Side-chain replacements in a nanobody against a Bifidobacterium phage tail protein

Target, a phage tail protein from Bifidobacterium: MSDVVSAVVYPGKLNLTAQQFEQIFGWQFSANTRVEATSPIVEWEDKKPTDKKKLFDGKPAYEARGLEAAALDPTTGEHELQVKGVKVRVRQPVSIPRWTAFVPEGNVTVTFSAFNGTLNCSVLVDNLVPVQRPQAK

Starting nanobody, numbered sequentially rather than by an antibody scheme: EVKLVESGGGLVQPGGSLRLSCAASGSISGLLIIGWYRQTPGKQRDLVADIIGQFRISYGDSVKGRFTISRDNTKNTVYLQMNSLKPEDTAVYYCYGVSYSRKTYWGQGTQVTVSS

Modelled complex:
Amino acid sequence: MSDVVSAVVYPGKLNLTAQQFEQIFGWQFSANTRVEATSPIVEWEDKKPTDKKKLFDGKPAYEARGLEAAALDPTTGEHELQVKGVKVRVRQPVSIPRWTAFVPEGNVTVTFSAFNGTLNCSVLVDNLVPVQRPQAK
Amino acid sequence: EVKLVESGGGLVQPGGSLRLSCAASGSISGLLIIGWYRQTPGKQRDLVADIIGQFRISYGDSVKGRFTISRDNTKNTVYLQMNSLKPEDTAVYYCYGVSYSRKTYWGQGTQVTVSS
């Protein structure tokens, strides 16, 4: 059936551990500017934000605006692809320094939705942790 | 707590090969980073190779093309295949890991000596 859907379609939701997220997607998140996620996501009415917090499984979340997802080709191990259309949300306020790669810690909820024929993805994480090697002494 | 134990070190001639193993006493999949550093006396430890997550592999410049890192999650083991060994590869090789909670673990090291 062609053109089956002309409205927003709400596909499923994946509840993953950070390990499962790494095995399935393997995305890292980074930005070229500092990212401040300090205001909770709110409900919108008539195209305007309200004072009412939007709840994700009964709890608020914060949008880490400016973080971009990147995936590596697992056969080459090279960083070749920006993953576009990914929104990153965190369970607690965070301040993320620029140019450092981050990965999820704890629970990860991945939600896919279709809007105007475009697939969108949101990744809600308990926490983000930096990918840092120890300094040799 | 994770404990890391290296094995496979030894004496080898230039041009030879050696395979190091690192066994973990906990789930290796609970580590964000797993890999190898090496150290010669009086010097800082240098990155040899590591794996970040499941797929992101890095090598030190001096070992690219000669060394291959791999992991086996079912055996809780990471391997370092070292080919075309040179005298300058002589060092103590340390397995290391970094957990998702940012705790760093080091093995006790295994000596690799490349000499005729």

All structures and binding outcomes here were predicted computationally, and none was measured.

1. The first trial combined L32F in CDR1 with Y96F in CDR3. Binder L32 had rested against target V103 and V131, and binder Y96 against target P134. The resulting nanobody was predicted to bind far more loosely than the start, which remained the working design. No reliable bound pose emerged. A bulkier ring at 32 may have crowded the valines, though the two replacements could not be judged separately here.

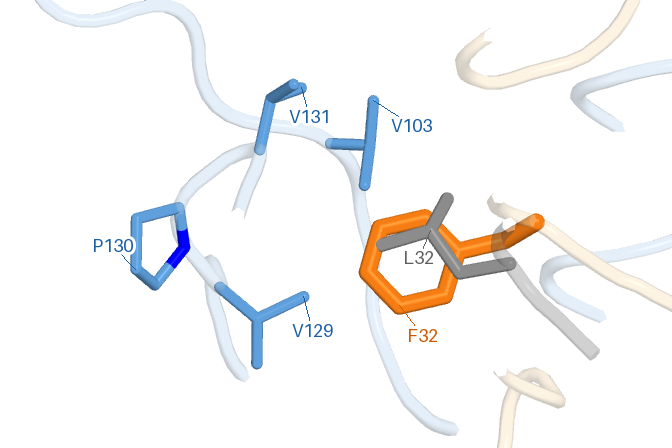
L32F near target V103, P130 and V131, with the old side chain gray, the new one orange and target residues blue. In every panel, a dashed line is a polar contact in that particular model; a bond that most other predictions lack is treated as absent in the text.

2. Q54N and R56Q shortened two CDR2 residues. Q54 had touched target E22 and Q23, its backbone hydrogen-bonding to E22. R56 had hydrogen-bonded to the target backbone at G26 and A70 while lying against Q28 and L72. There was reason to expect weaker binding, and the pair was dropped. The variant could not be placed confidently, but glutamine plausibly lacked the reach to bridge both backbone sites.

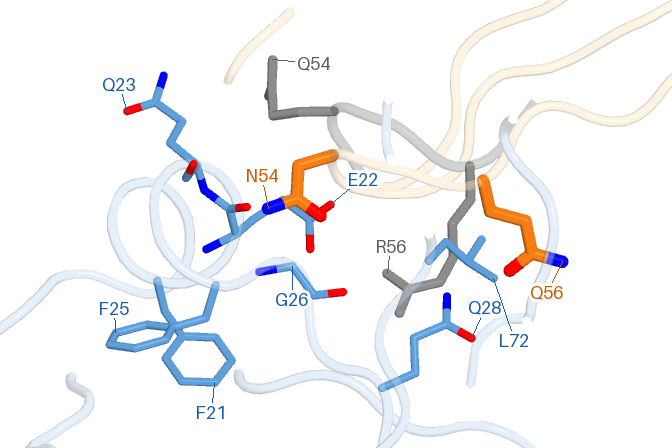
R56Q and Q54N overlaid on the earlier pose, near target E22, Q23, G26 and L72.

3. D50E in CDR2 and V98L in CDR3 each added one carbon. D50 had formed a salt bridge with target R133, while V98 had only grazed target Q132 and P134. Together they greatly weakened predicted binding, and neither was kept. The new contacts were unresolved. Glutamate preserved the charge, so the trouble may have been a displaced carboxylate, the larger leucine, or both.

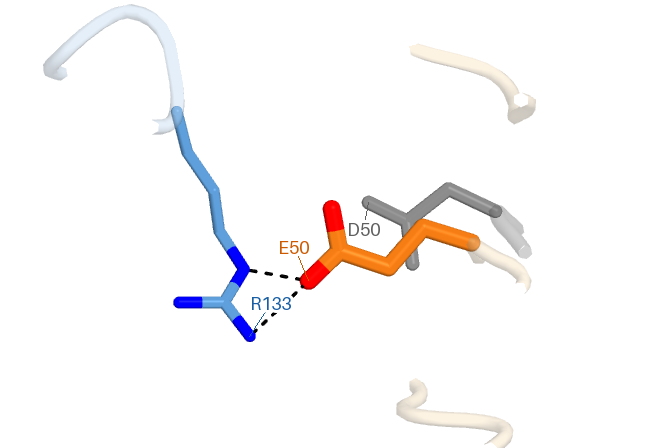
D50E beside target R133.

4. Next came I33W in CDR1 and Y100R in CDR3, whose original side chains had leaned on target R133 and V103, respectively. The model suggested that the pair hindered recognition, so the working design stood. It offered no dependable geometry. Tryptophan may have been too large, or arginine a poor substitute for the packing surface of tyrosine.

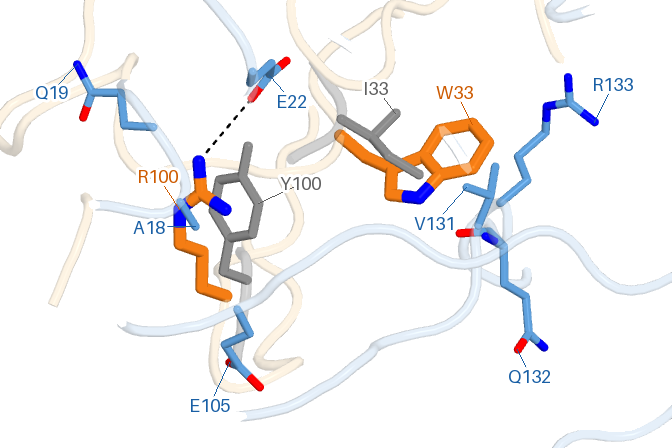
Y100R and I33W among target A18, Q19, E22, E105 and R133.

5. This trial made G30R, G53F, Q54I and R56L. Binder G30 had lacked a steady contact and G53 had skimmed target E22, whereas binder Q54 and R56 had supplied the hydrogen bonds described in trial 2. The variant came out as a much looser predicted binder and was discarded. Its placement was uncertain. Leucine could not donate arginine's side-chain hydrogen bonds, and three new hydrophobic groups probably suited this largely polar patch poorly.

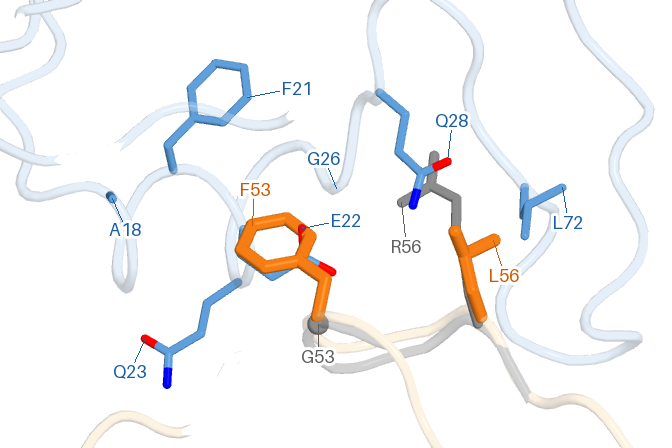
R56L and G53F overlaid on the earlier pose, near target E22, G26, Q28 and L72.

6. I52K and R56N changed the CDR2 residues that had touched target V131 and bridged target G26 and A70, respectively. Binding was expected to be far weaker, and both were set aside. No convincing complex was found. Asparagine was probably too short for the bridge, and lysine may have brought unwelcome positive charge near target R133.

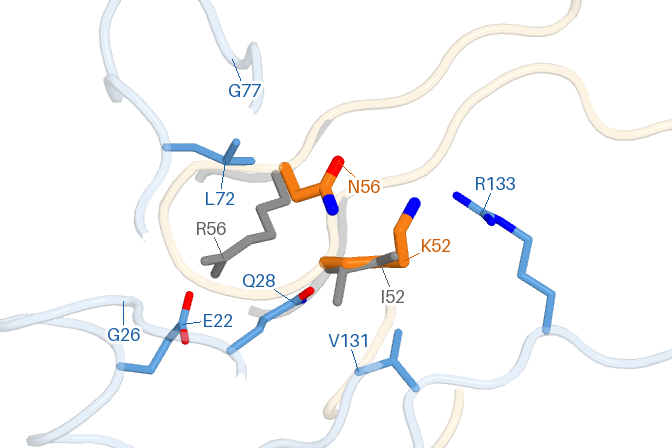
R56N and I52K overlaid on the earlier pose, near target G26, Q28, V131 and R133.

7. D50E was paired with R56M, altering both the partner of target R133 and the residue bonded to the target backbone. The replacements sharply weakened modelled binding and were not retained. Without a trustworthy pose, the cause could only be inferred: methionine offered length but no comparable hydrogen-bond donors, and glutamate may have misaligned the salt bridge.

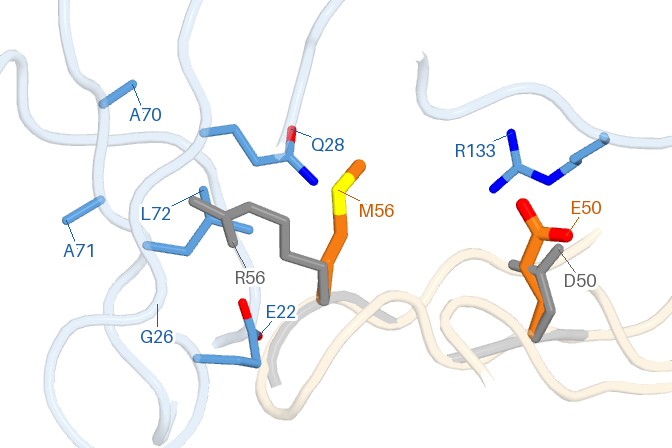
R56M and D50E overlaid on the earlier pose, near target G26, A70, L72 and R133.

8. I52T, Q54K and F55N in CDR2 came with R102Q in CDR3. In that order, the old side chains had touched target V131, lain against E22 and Q23, grazed that same pair, and rested on P130. The model suggested greatly enhanced recognition, and all four entered the working design. K54 kept its backbone bond to target E22 and added hydrogen bonds to the backbone of Q23 and I24, while binder Q102 bonded to the backbone of target P130. T52 and N55 made only glancing contacts. Elsewhere, binder G53 gained a backbone bond to target E22, binder Y37 settled against target P134, and binder I33 left target R133. Lysine may have suited the exposed carbonyls at the end of the target helix, but no single replacement could be credited.

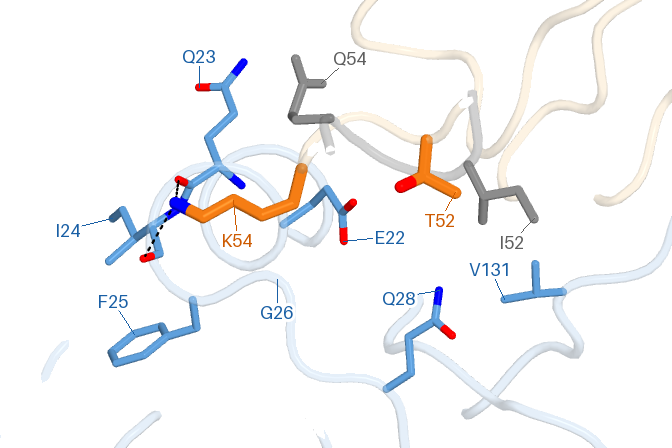
Q54K and I52T with target E22, Q23, I24, Q28 and V131.

9. G53N was tried with T104L in CDR3. The backbone of G53 had bonded to target E22, and T104 had sat against target P134. The result was computed to bind much more loosely than the working design, which was retained. The binding geometry was unsettled. CDR2 may have needed glycine's small size or backbone freedom, or leucine may have fitted badly beside the proline.

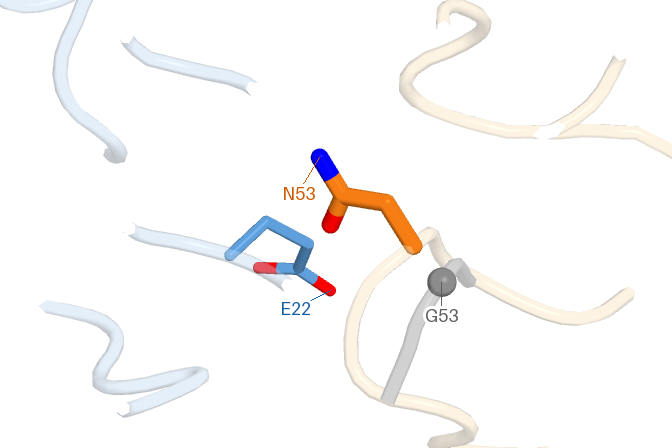
G53N overlaid on the earlier pose beside target E22.

10. G30R, D50N, K54Y and T104I were made together. G30 had brushed target Q19, D50 had paired with target R133, K54 had bonded to the target helix, and T104 had touched target P134. There was reason to expect much weaker binding, and none was carried forward. No pose was reliable enough to inspect. Losing the charge at 50 and the amino group at 54 were both plausible costs.

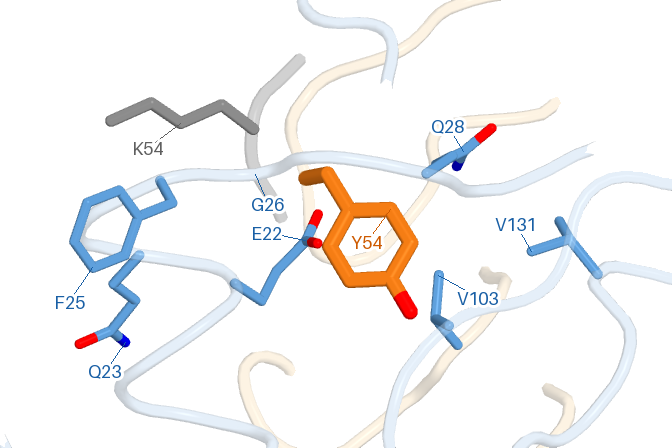
K54Y overlaid on the earlier pose, near target E22, Q23, F25 and G26.

11. S29L changed a single CDR1 residue that had only skimmed target Q19 and Q23. It strengthened predicted binding and joined the working design. L29 lay against target Q23, although binder L32 lost its contact with target V103. The longer, nonpolar side chain probably covered helix surface that serine could hardly reach.

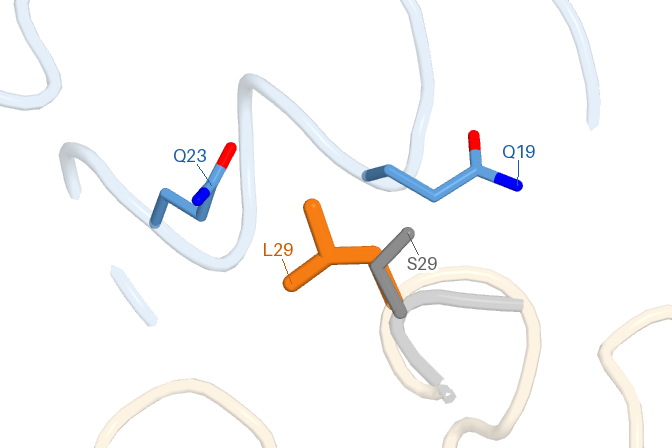
S29L beside target Q19 and Q23.

12. This trial combined D50A, G53A, R56E and Y100N. D50 and G53 had engaged target R133 and E22, respectively. By now R56 had added a salt bridge to target E80, and Y100 lay on target A18 and Q19. The model suggested severely hindered recognition, and the set was rejected. It gave no credible pose. Two salt bridges were presumably lost, with the new glutamate liable to repel target E80.

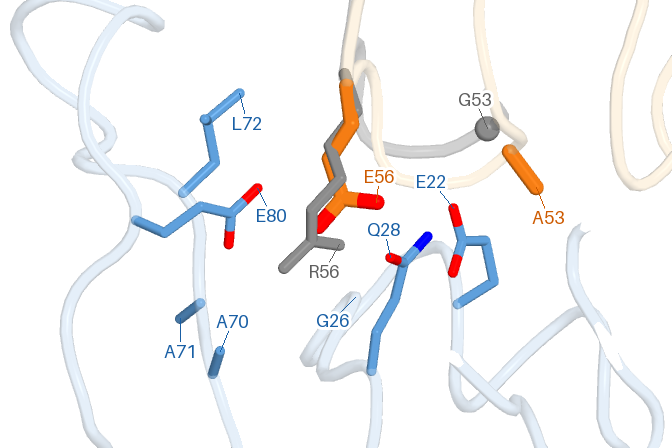
R56E and G53A overlaid on the earlier pose, near target E22, G26, A70 and E80.

13. T52L was combined with Y96F. T52 had made only marginal contact with target E22 and Q28, while Y96 had rested on target P134. The variant was a tighter predicted binder and became the working design. L52 restored hydrophobic contact with target V131, and F96 stayed on target P134 without the hydroxyl. Binder N55 and Y100 gained contacts with target L72 and E22, while binder L29, L32 and L47 lost theirs with target Q23, V131 and R133, respectively. Leucine's packing was a plausible source of the gain, though it was not isolated. The result also made L32F the likelier problem in trial 1.

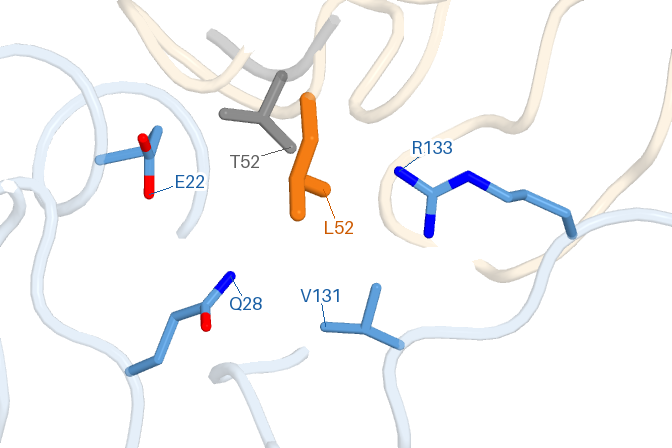
T52L with target E22, Q28, V131 and R133.

14. R56Q and Y100R were tried together. R56 had held target G26, A70 and E80, while Y100 had covered target A18, Q19 and E22. Much weaker binding was expected, so the working design stayed as it was. The new contacts could not be established. Net charge was preserved, which suggested that the placement of the arginine, the tyrosine or both mattered more than overall charge.

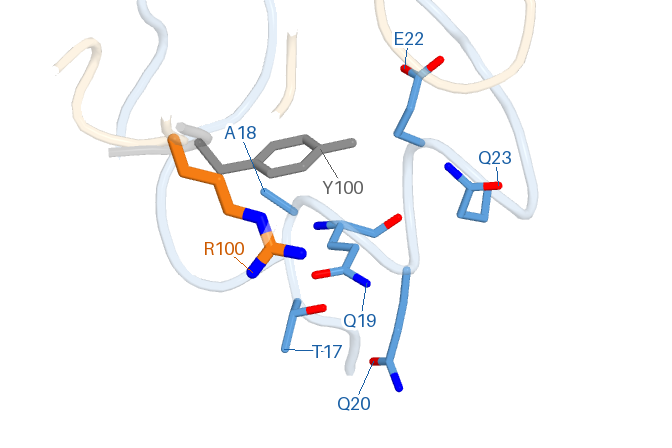
Y100R overlaid on the earlier pose, near target A18, Q19 and E22.

15. N55F restored the original residue where asparagine had been touching target L72. This greatly weakened predicted binding, and N55 was kept. F55 also lay against target L72, so the contacts did not explain the loss. Asparagine may have favored a useful CDR2 conformation, which would mean that F55N had contributed in trial 8.

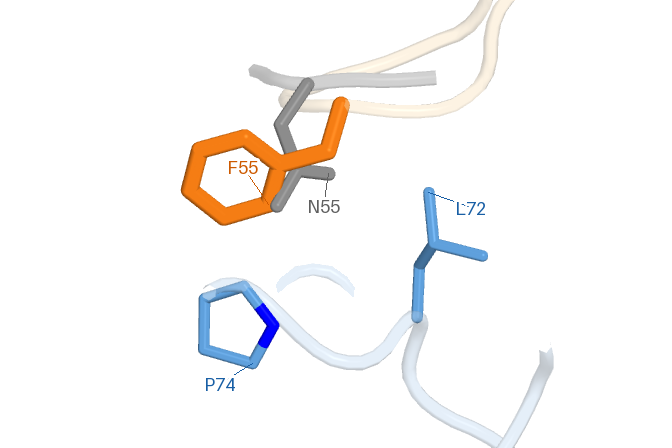
N55F beside target L72 and P74.

16. R56K exchanged one positive residue for another. The arginine had bonded to the backbone of target G26 and A70, lain against Q28 and L72, and paired with E80. The model suggested that recognition was greatly hindered, and arginine stayed. K56 retained only the packing and salt bridge with target E80. Charge alone thus seemed insufficient, probably because the flat guanidinium group could donate hydrogen bonds to several separated partners at once.

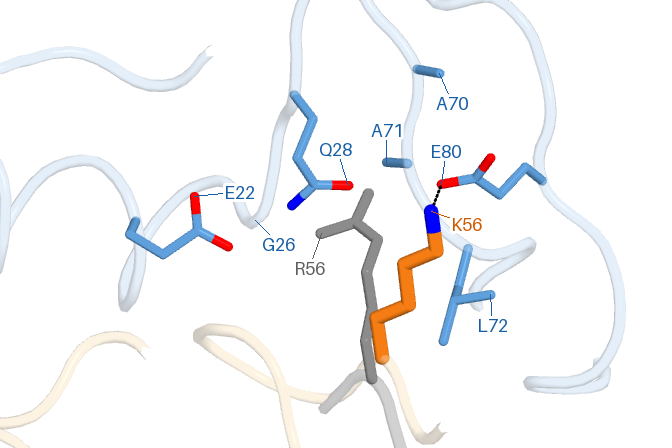
R56K among target G26, Q28, A70, L72 and E80.

17. V98L and Y100S changed CDR3, where V98 had come to rest on target P134 and Y100 had lain along the target helix. The variant was predicted to bind far more loosely and was dropped. L98 merely grazed target Q132, S100 scarcely reached target E105 and V129, and binder T104 lost target P134. Serine was probably too small to cover the helix, and leucine may have disturbed the fit around the proline.

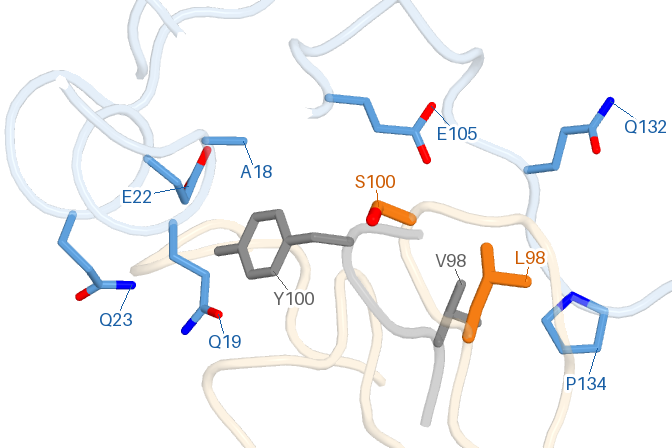
Y100S and V98L with target A18, Q19, E22, Q132 and P134.

18. G53N was paired with Y100F. G53 had been only lightly touching target E22 at this stage, and Y100 had covered target A18, Q19 and E22. There was reason to expect far weaker binding, and neither was adopted. No clear pose resulted. G53N also appeared in trial 9, making it a suspect, but a role for the tyrosine hydroxyl could not be excluded.

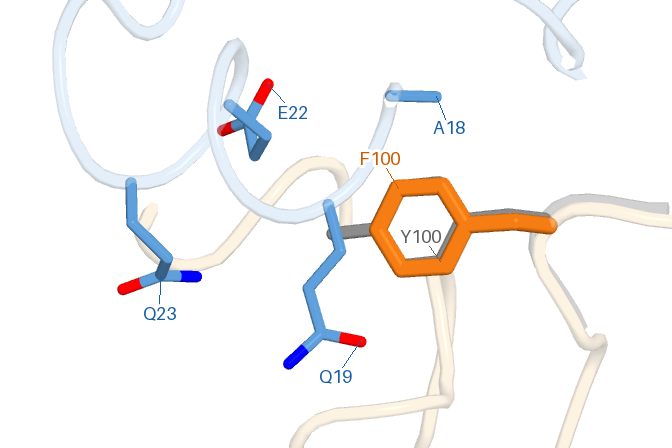
Y100F overlaid on the earlier pose, near target A18, Q19, E22 and Q23.

The best design overall came from trial 13 and carried S29L, I52L, Q54K, F55N, Y96F and R102Q. It had a confidently modelled interface and was predicted to bind far better than the start.

Final sequence: EVKLVESGGGLVQPGGSLRLSCAASGSILGLLIIGWYRQTPGKQRDLVADILGKNRISYGDSVKGRFTISRDNTKNTVYLQMNSLKPEDTAVYYCFGVSYSQKTYWGQGTQVTVSS

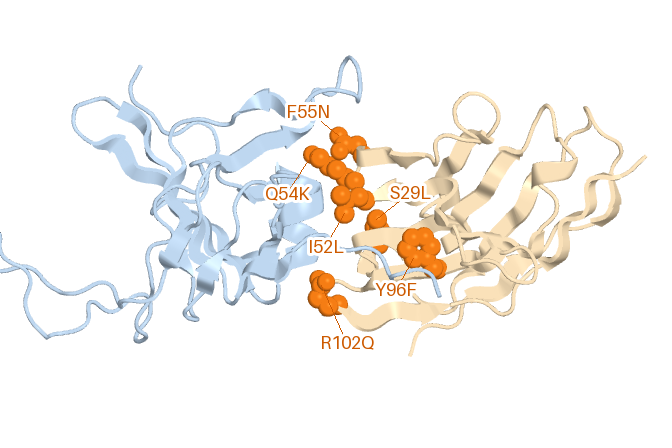
The final complex, with the target pale blue, the binder pale orange and side chains that differ from the start as orange spheres.

For this target, the predictions most clearly favored arginine at binder position 56, reaching target G26, A70 and E80, and asparagine over phenylalanine at binder position 55. Single replacements supported both, as well as leucine over serine at 29, beside the target helix.

The other preferences rested on combined replacements and modelled contacts. In CDR2, the predictions favored aspartate at 50 for target R133, an aliphatic residue at 52 for target V131, glycine at 53, and lysine at 54 near the end of the helix. Target P134 was surrounded by binder Y37, F96, V98, T104 and W106, a mix of aromatic rings and compact branched side chains. Binder Y100 covered the helix, L32 met target V103, and neutral Q102 lay by target V129.

The predictions argued against replacing binder R56, even with lysine, and against phenylalanine at 55. Less directly, they disfavored altering D50, G53 or Y100 and adding bulk at 32, 98 or 104. Keeping a residue's charge or chemical class was no guarantee of keeping its predicted binding, as reach and shape also appeared to matter.